The target is a type II toxin-antitoxin system RelE family toxin from Ferroplasma acidiphilum.

Target sequence: MTFEIVLTNEAENFIKKCDKDIRNRILKSIRRLEDDPEIEKPLTSILTGLWSLRIVDYRAIYQIKNNKLTVVVIKIGHRKNVY

Starting nanobody (VHH), numbered sequentially along the chain: QVQLQESGGGLVQPGGSLRLSCAASGRTFSSYSMGWFRQAPGKGREFVASINWSGSSTDYTDSVKGRFTISRDNAKNTMYLQMNNLKPEDTATYYCARVLFAGSTDADYNASHWGQGTQVTVSS

A model of the two together, with the target as the first chain:
């Protein structure tokens, strides 16, 4: 089962500011969610319903919409301040 | 899932023009950024142009700037590439693809849902 990846404007803007090597690393990692959106553990507490993908020093916060076979990447940031 | 189909390729003389079309199945097109890529025989697939989902942002590889124009018509689920002042080095199979991020990026990490390709040959 293959999921479509959608980026919010905030996520796209973060990627635009990255240099090429970091951008490609982020995109490569995000593509893994197409085949396995539950590769990470879901977030809990006030962040229930969201997921976090580990990308070296970065994290991508995303939501899985199973009924639409869609993963929405909401925000990308450094691991220390993305939450 | 989306399927993409290119059309509009052909044989053209140097200095000539062609307009390529990329038709998408269904209504998913308006949610996607899209791109054009090309591949000459024996070479890797290279980025040509991209356009974001709304059409408000475009990007081009340096060798086609000023000659090629990417556009989209979301009501018709179609993306276009207007190619003017064609040169022999533009000879390639042209592919459209859905891209995660509009911009000049590596096709392997950014592009998916590839079309079948349409041949453009620029020759005397």
């Amino acid at each position: 089962m293959t999921f479509e990846i959608v980026l919010t404007n905030e996520a796209e803007n973060f990627i635009k500011k990255c240099d090429k090597d970091i951008r490609n690393r982020i995109l490569k990692s995000i593509r893994r969610l197409e085949d396995d959106p539950e590769i990470e553990k879901p977030l809990t507490s006030i962040l229930t319903g969201l997921w976090s993908l580990r990308i070296v020093d970065y994290r991508a916060i995303y939501q899985i919409k199973n009924n639409k076979l869609t993963v929405v990447v909401i925000k990308i940031g450094h691991r220390k301040n993305v939450y | 899932q989306v399927q993409l189909q290119e059309s509009g390729g052909g044989l053209v003389q140097p200095g000539g023009s062609l307009r390529l079309s990329c038709a998408a199945s269904g209504r998913t097109f308006s949610s996607y950024s899209m791109g054009w890529f090309r591949q000459a025989p024996g070479k890797g697939r290279e980025f040509v142009a991209s356009i974001n989902w709304s059409g408000s942002s475009t990007d081009y590889t340096d060798s086609v700037k000023g000659r090629f124009t990417i556009s989209r018509d979301n009501a018709k689920n179609t993306m276009y590439l207007q190619m003017n002042n064609l040169k022999p080095e533009d000879t390639a199979t042209y592919y459209c693809a859905r891209v995660l991020f509009a911009g000049s990026t590596d096709a392997d990490y950014n592009a998916s849902h590839w079309g079948q390709g349409t041949q453009v040959t620029v020759s005397s």

All structures and binding outcomes here are computed predictions, not experimental measurements.

## Design 1

The CDR1 mutation p.Arg27Tyr makes the nanobody more likely to bind, by the model, and becomes the baseline. Neither side chain has a steady target contact, so the effect is presumably indirect. In CDR3, Ser104 gains a backbone hydrogen bond to target Arg23 and Thr105 settles against target Arg23 and Leu27, while Arg98 loses its bond to the backbone of target Ile5.

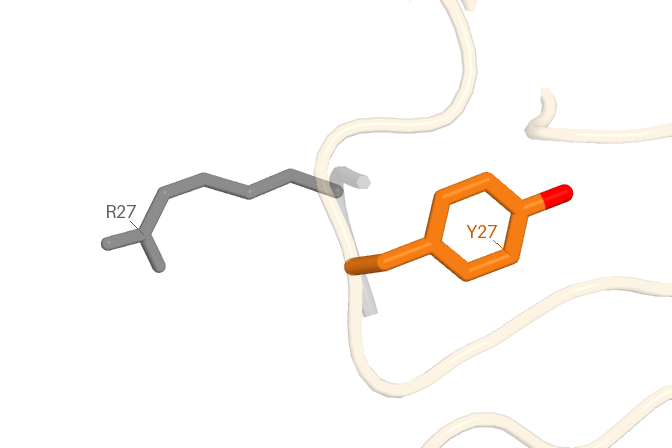
The p.Arg27Tyr site, with the old binder overlaid on the new pose and no target residue close enough to draw; close-ups show old side chains in gray, new ones in orange and target residues in blue. Each close-up shows one of several predicted models, with close polar atoms joined by dashes; the description keeps to bonds found in a majority of the models.

## Design 2

With p.Ala102Arg + p.Asn110Trp in CDR3, predicted binding is far less likely, and neither mutation is kept. In the baseline, Ala102 grazes target Glu12 and Asn110 rests on target Leu27. Both replacements are much larger and may crowd these helical sites, but the model cannot place the mutant confidently, and their effects cannot be separated.

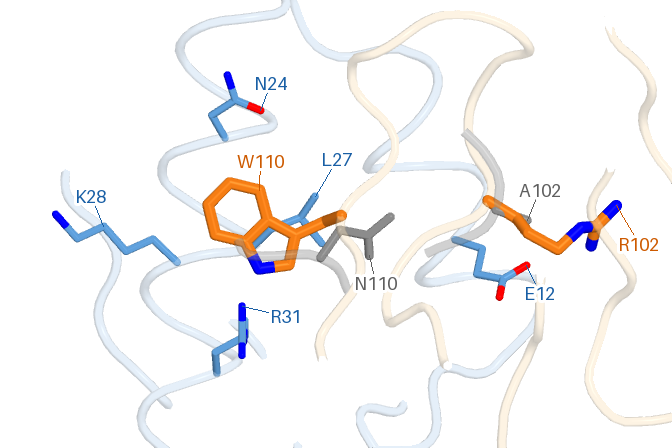
p.Ala102Arg + p.Asn110Trp with target Glu12, Asn24, Leu27, Lys28 and Arg31.

## Design 3

The model rates p.Phe101Ser far less likely to bind, so the baseline stands. The CDR3 phenyl ring lies among target Leu7, Glu12, Ile15, Lys16, Arg23 and Leu27, whereas serine reaches only Ile15. Binder Ala102 gains a backbone hydrogen bond to Glu12, but Ser104 and Thr105 lose their target contacts. In this background, little seems to compensate for the lost packing.

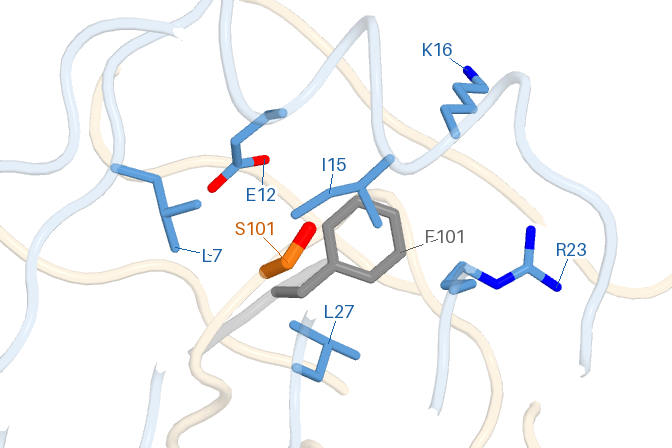
p.Phe101Ser with target Leu7, Glu12, Ile15, Lys16, Arg23 and Leu27.

## Design 4

Combining p.Phe101Val + p.Tyr109Asn in CDR3 lowers the modelled likelihood of binding, and the pair is dropped. Valine covers only the Glu12, Ile15 and Lys16 portion of the target patch, and Asn109 lies on target Leu27 and Lys28 where tyrosine lay on Asn24 and Lys28. Binder Ser33 and Ala102 gain hydrogen bonds to target Glu12, and Asp59 a salt bridge to Lys16. These apparently fail to offset the smaller side chains and the lost contacts of binder Ser104 and Thr105.

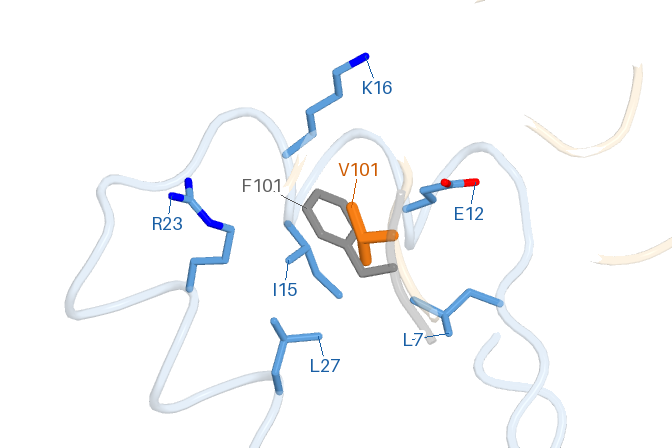
p.Phe101Val with target Leu7, Glu12, Ile15, Lys16, Arg23 and Leu27.

## Design 5

On its own, p.Tyr109Asn is far less likely to bind, by the model, and is set aside. The tyrosine that rests on target Asn24 and Lys28 is gone, and no reliable pose remains to interpret. The drop exceeds that in design 4, suggesting that the cost of asparagine here depends on the residue at binder position 101.

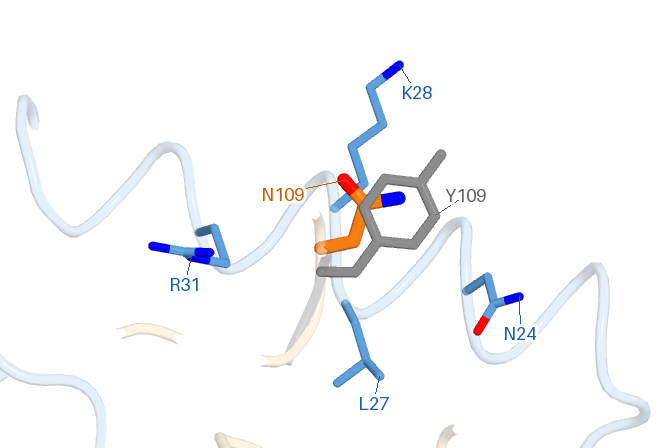
p.Tyr109Asn with target Asn24, Leu27, Lys28 and Arg31.

## Design 6

The predicted chance of binding falls sharply with p.Leu100Phe, and leucine stays. This CDR3 leucine spans Ile5 and Leu7 on a target strand and Leu27 and Arg31 on a helix. Phenylalanine keeps only the helix contacts, while binder Phe101 loses target Arg23 and Thr105 loses Arg23 and Leu27. The rigid ring may fit this pose less well than a branched side chain.

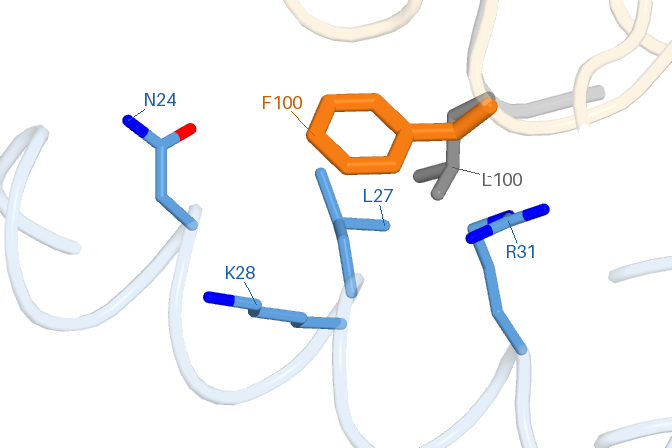
p.Leu100Phe with target Asn24, Leu27, Lys28 and Arg31, the old binder overlaid on the new pose.

## Design 7

The pair p.Ser31Asn + p.Phe101Ser is more likely to bind, by the model, and both mutations enter the baseline. The pose shifts. In CDR1, where Ser31 has no steady contact, Asn31 hydrogen-bonds to target Glu4 and packs against Val6. Binder Thr28 also bonds to Glu4, and Tyr32 trades its Glu4 bond for one to the backbone of target Ile5. In CDR3, Ser101 gives up the ring's broad packing but keeps target Ile15 and donates a hydrogen bond to Glu12. The binder's Arg98 salt bridge to Glu4 and Ser104 bond to Arg23 disappear.

Since p.Phe101Ser alone fares badly on the same baseline, Asn31 appears to enable a pose that suits serine. Asn31 is not tested alone.

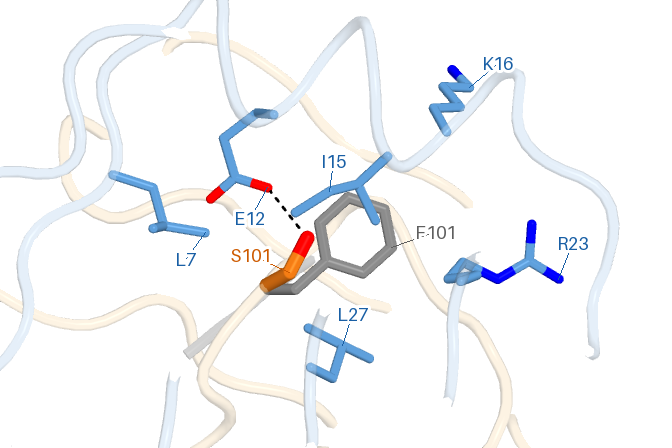
p.Phe101Ser with target Leu7, Glu12, Ile15, Lys16, Arg23 and Leu27.

## Design 8

Binding becomes less likely in the model with p.Leu100Tyr + p.Ser101Asn, and neither is retained. Tyr100 keeps target Ile5 and Arg31 and hydrogen-bonds to Glu34, but leaves the nonpolar Leu27 and Ile30. Asn101 bonds to the backbone of target Glu12 instead of its side chain. Binder Ala102 and Gly103 lose their backbone bonds to Glu12, and Ser104 leaves target Arg23. This loosening of CDR3 may outweigh a new salt bridge from binder Asp59 to target Lys16.

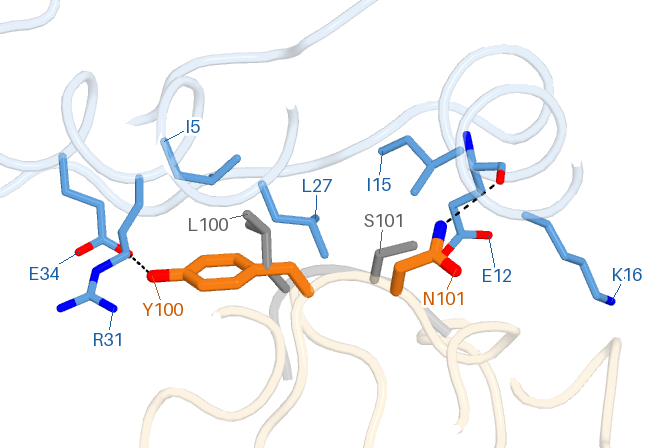
p.Leu100Tyr + p.Ser101Asn with target Ile5, Glu12, Ile15, Lys16, Leu27, Arg31 and Glu34.

## Design 9

For p.Asp108Tyr in CDR3, the model finds binding far less likely, leaving the baseline unchanged. Aspartate only brushes target Asn24 and tyrosine only brushes Arg31, so local contacts explain little. Farther away, binder Thr28 and Asn31 lose their hydrogen bonds to target Glu4, while Tyr32 bonds to Glu4 and Trp53 to target Asn9. The mutation may act by unsettling the overall pose.

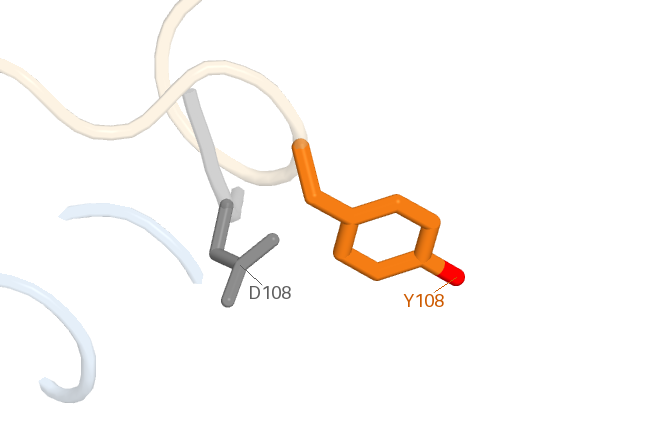
The p.Asp108Tyr site, with no target residue close enough to draw.

## Design 10

The mutations p.Tyr32Thr + p.Ser56Asn give a nanobody less likely to bind, by the model, and are discarded. In CDR1, Tyr32 lies against target Glu4 and bonds to the Ile5 backbone, whereas the shorter threonine makes no steady contact. Position 56 in CDR2 scarcely meets target Asn9 with either residue. Losing the tyrosine is the likelier cause, although it is not isolated.

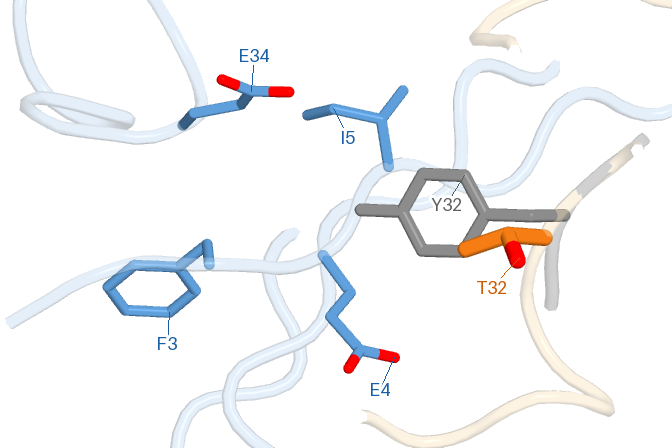
p.Tyr32Thr with target Phe3, Glu4, Ile5 and Glu34.

## Design 11

Introducing p.Asn110Glu makes predicted binding much less likely, so asparagine remains. Both side chains rest on target Leu27, but glutamate brings a charge to that nonpolar surface, which may be unfavorable. Elsewhere in CDR3, Leu100 loses target Ile30, and Ser101 and Gly103 lose hydrogen bonds to Glu12, although Asp106 gains one to Asn24.

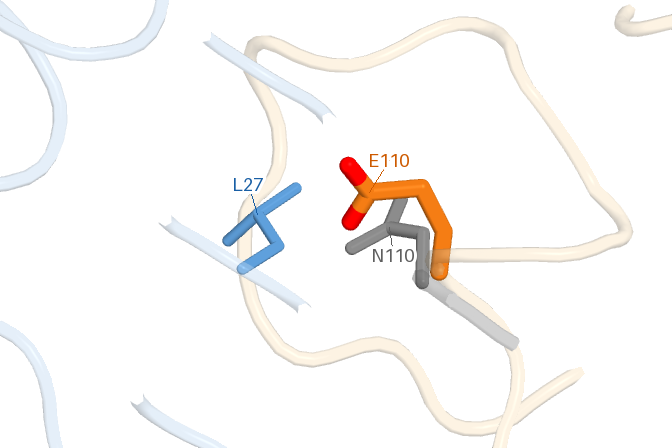
p.Asn110Glu with target Leu27.

## Design 12

By the model, p.Tyr109Met is less likely to bind and does not replace the baseline. Tyrosine lies along target Asn24, Leu27 and Lys28. Methionine keeps only the Asn24 packing and adds a backbone hydrogen bond to target Arg31, while binder Gly103 loses its bond to Glu12. The flexible side chain seems to cover less of the helix without offering a polar bond of its own.

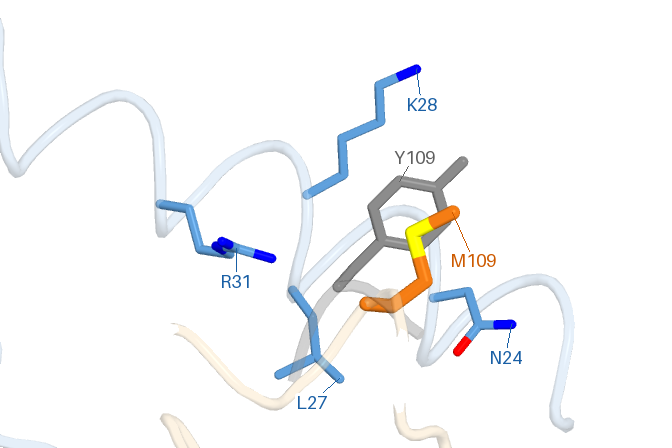
p.Tyr109Met with target Asn24, Leu27, Lys28 and Arg31.

## Design 13

The CDR1 pair p.Thr28Arg + p.Asn31Val is far less likely to bind in the model and is not carried forward. Both original residues hydrogen-bond to target Glu4. Arg28 bonds to target Thr70 instead, and Val31 keeps the Val6 packing but has no polar side-chain group. Binder Tyr32 switches from the Ile5 backbone to Glu4, and Trp53 loses its bond to the backbone of target Leu7. Dismantling this network along the strand plausibly explains the drop, though neither mutation can be singled out.

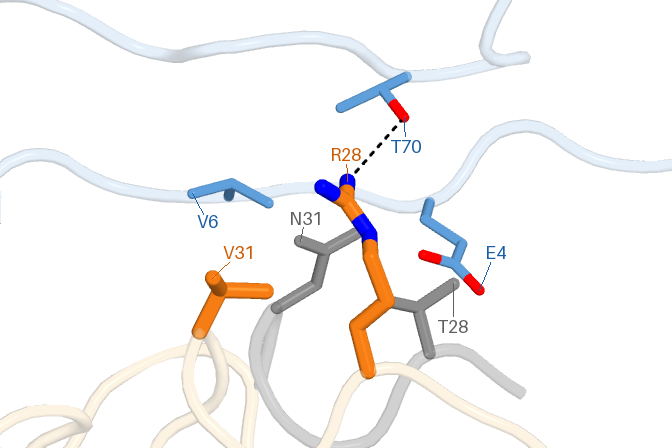
p.Thr28Arg + p.Asn31Val with target Glu4, Val6 and Thr70.

## Design 14

With p.Gly103Asn in CDR3, the model finds binding more likely, and this design becomes the baseline. Glycine offers only a backbone hydrogen bond to target Glu12. Asparagine bonds to both the side chain and backbone of Glu12, packs against target Lys16 and uses its own backbone to bond to Arg23. An amide can both donate and accept hydrogen bonds, which probably suits this mix of charged and backbone groups. Binder Leu100 gains target Leu7 and Asp106 bonds to Asn24, while Ser33 and Trp53 lose their bonds to target Glu12 and Leu7, respectively.

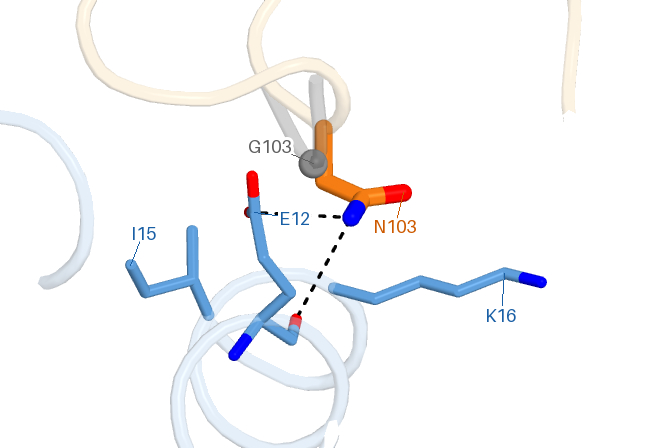
p.Gly103Asn with target Glu12, Ile15 and Lys16.

## Design 15

The single mutation p.Leu100Tyr leaves the modelled likelihood of binding about the same, and leucine is kept. Tyrosine retains target Ile5 and Arg31, gives up Leu7, Leu27 and Ile30, and hydrogen-bonds to Glu34, which also gains a salt bridge from binder Arg98. These polar contacts seem to balance the lost packing, using a hydroxyl that phenylalanine lacks. The result hints that Asn101 causes the drop in design 8, but the baselines differ.

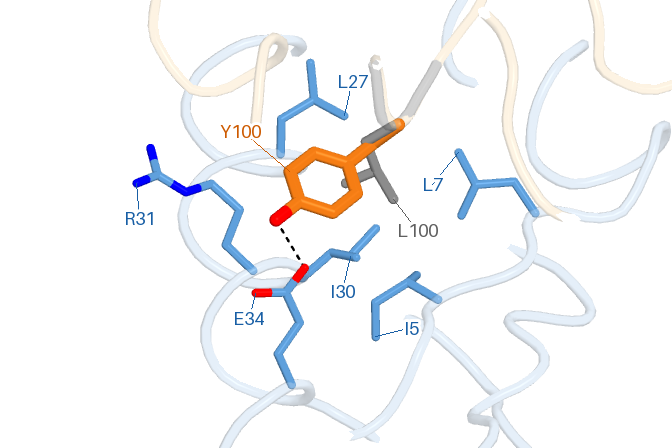
p.Leu100Tyr with target Ile5, Leu7, Leu27, Ile30, Arg31 and Glu34.

## Design 16

The model judges p.Tyr109Thr about as likely to bind as the baseline, which is retained. Threonine loses the packing on target Leu27 and Lys28, but stays against Asn24, hydrogen-bonds to it and adds a backbone bond to Arg31. Binder Ser101 gains contact with Leu27, and Asp106 loses its Asn24 bond. A well-placed hydroxyl can apparently stand in for the ring here, although asparagine and methionine do not match tyrosine on earlier baselines.

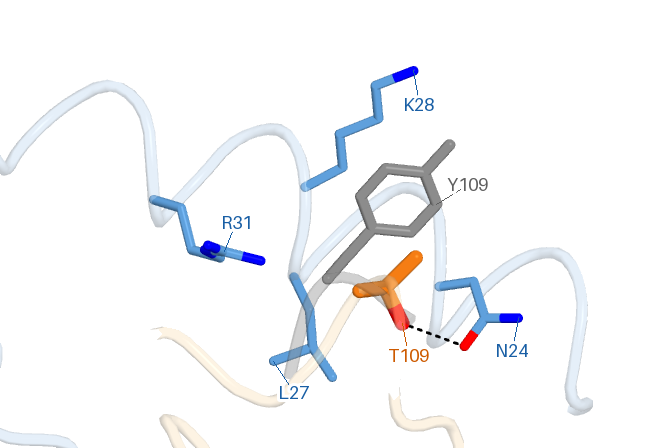
p.Tyr109Thr with target Asn24, Leu27, Lys28 and Arg31.

## Design 17

After p.Tyr27Met, predicted binding is far less likely, so tyrosine stays. Tyr27 only skims target Glu4, and methionine has no steady contact. Yet binder Thr28 and Asn31 lose their hydrogen bonds to Glu4, and Tyr32 bonds to it instead. Together with design 1, this suggests that tyrosine helps shape the binder's loops in a way that arginine and methionine do not.

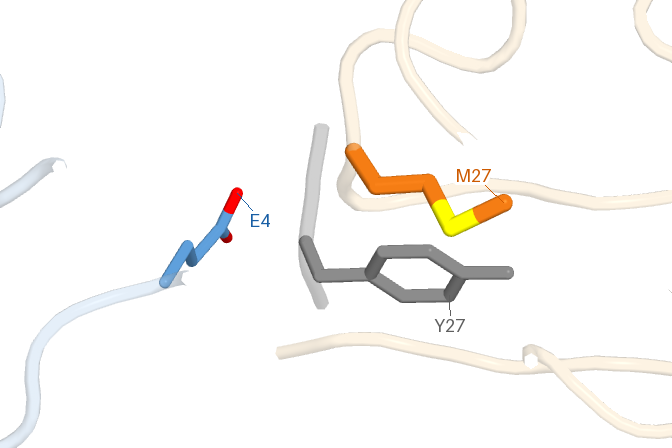
p.Tyr27Met with target Glu4.

## Design 18

The CDR1 mutation p.Tyr32Trp is much less likely to bind, by the model, and is not adopted. Tryptophan packs against target Glu4 and Ile5 and hydrogen-bonds to Glu4, but lacks tyrosine's bond to the Ile5 backbone. Binder Leu100 also loses target Leu7. Threonine lacks the same backbone bond, so the reach of tyrosine's hydroxyl may matter more than bulk.

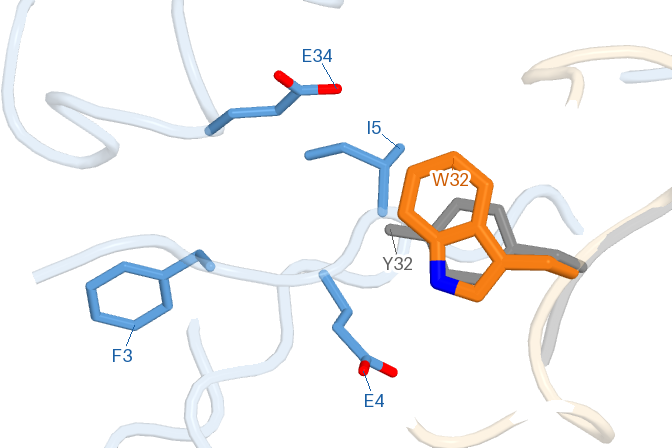
p.Tyr32Trp with target Phe3, Glu4, Ile5 and Glu34.

## What the predictions favor

The best overall is design 14, carrying p.Arg27Tyr + p.Ser31Asn + p.Phe101Ser + p.Gly103Asn. By the model, it is far more likely to bind than the starting nanobody, and its interface is predicted with confidence.

Final sequence: QVQLQESGGGLVQPGGSLRLSCAASGYTFSNYSMGWFRQAPGKGREFVASINWSGSSTDYTDSVKGRFTISRDNAKNTMYLQMNNLKPEDTATYYCARVLSANSTDADYNASHWGQGTQVTVSS

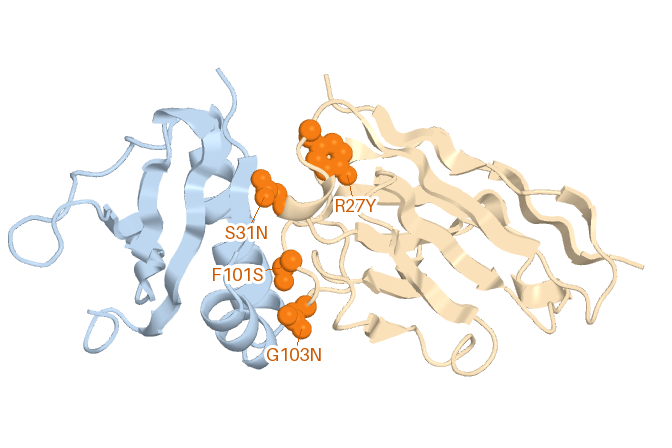
The whole final complex, with the target pale blue, the binder pale orange and side chains that differ from the start as orange spheres.

Along the target strand, the predictions favor neutral hydrogen-bonding residues in CDR1: Thr28 and Asn31 for target Glu4, and Tyr32 for the Ile5 backbone. Binder Tyr27 appears to support them indirectly.

In CDR3, Leu100 fills the largely nonpolar patch of target Ile5, Leu7, Leu27, Ile30 and Arg31, and tyrosine is a comparable alternative that reaches Glu34. Target Glu12 favors small polar partners, namely Ser101 and Asn103, assisted by the Ala102 backbone. Serine at 101 is favored only in the company of Asn31. Binder Ser104 rests on target Arg23, and the acidic Asp106 pairs with Lys20 and Asn24. Tyrosine or threonine at 109 meets target Asn24, the uncharged Asn110 lies on Leu27, and the Ala111 backbone bonds to Arg31.

In the backgrounds tested, the predictions disfavor binder methionine at 27, tryptophan at 32, phenylalanine at 100, tyrosine at 108, asparagine or methionine at 109, and glutamate at 110. They also argue against changes that break the bonds from binder Thr28 and Asn31 to target Glu4, which can be lost even when the mutated residue hardly meets the target.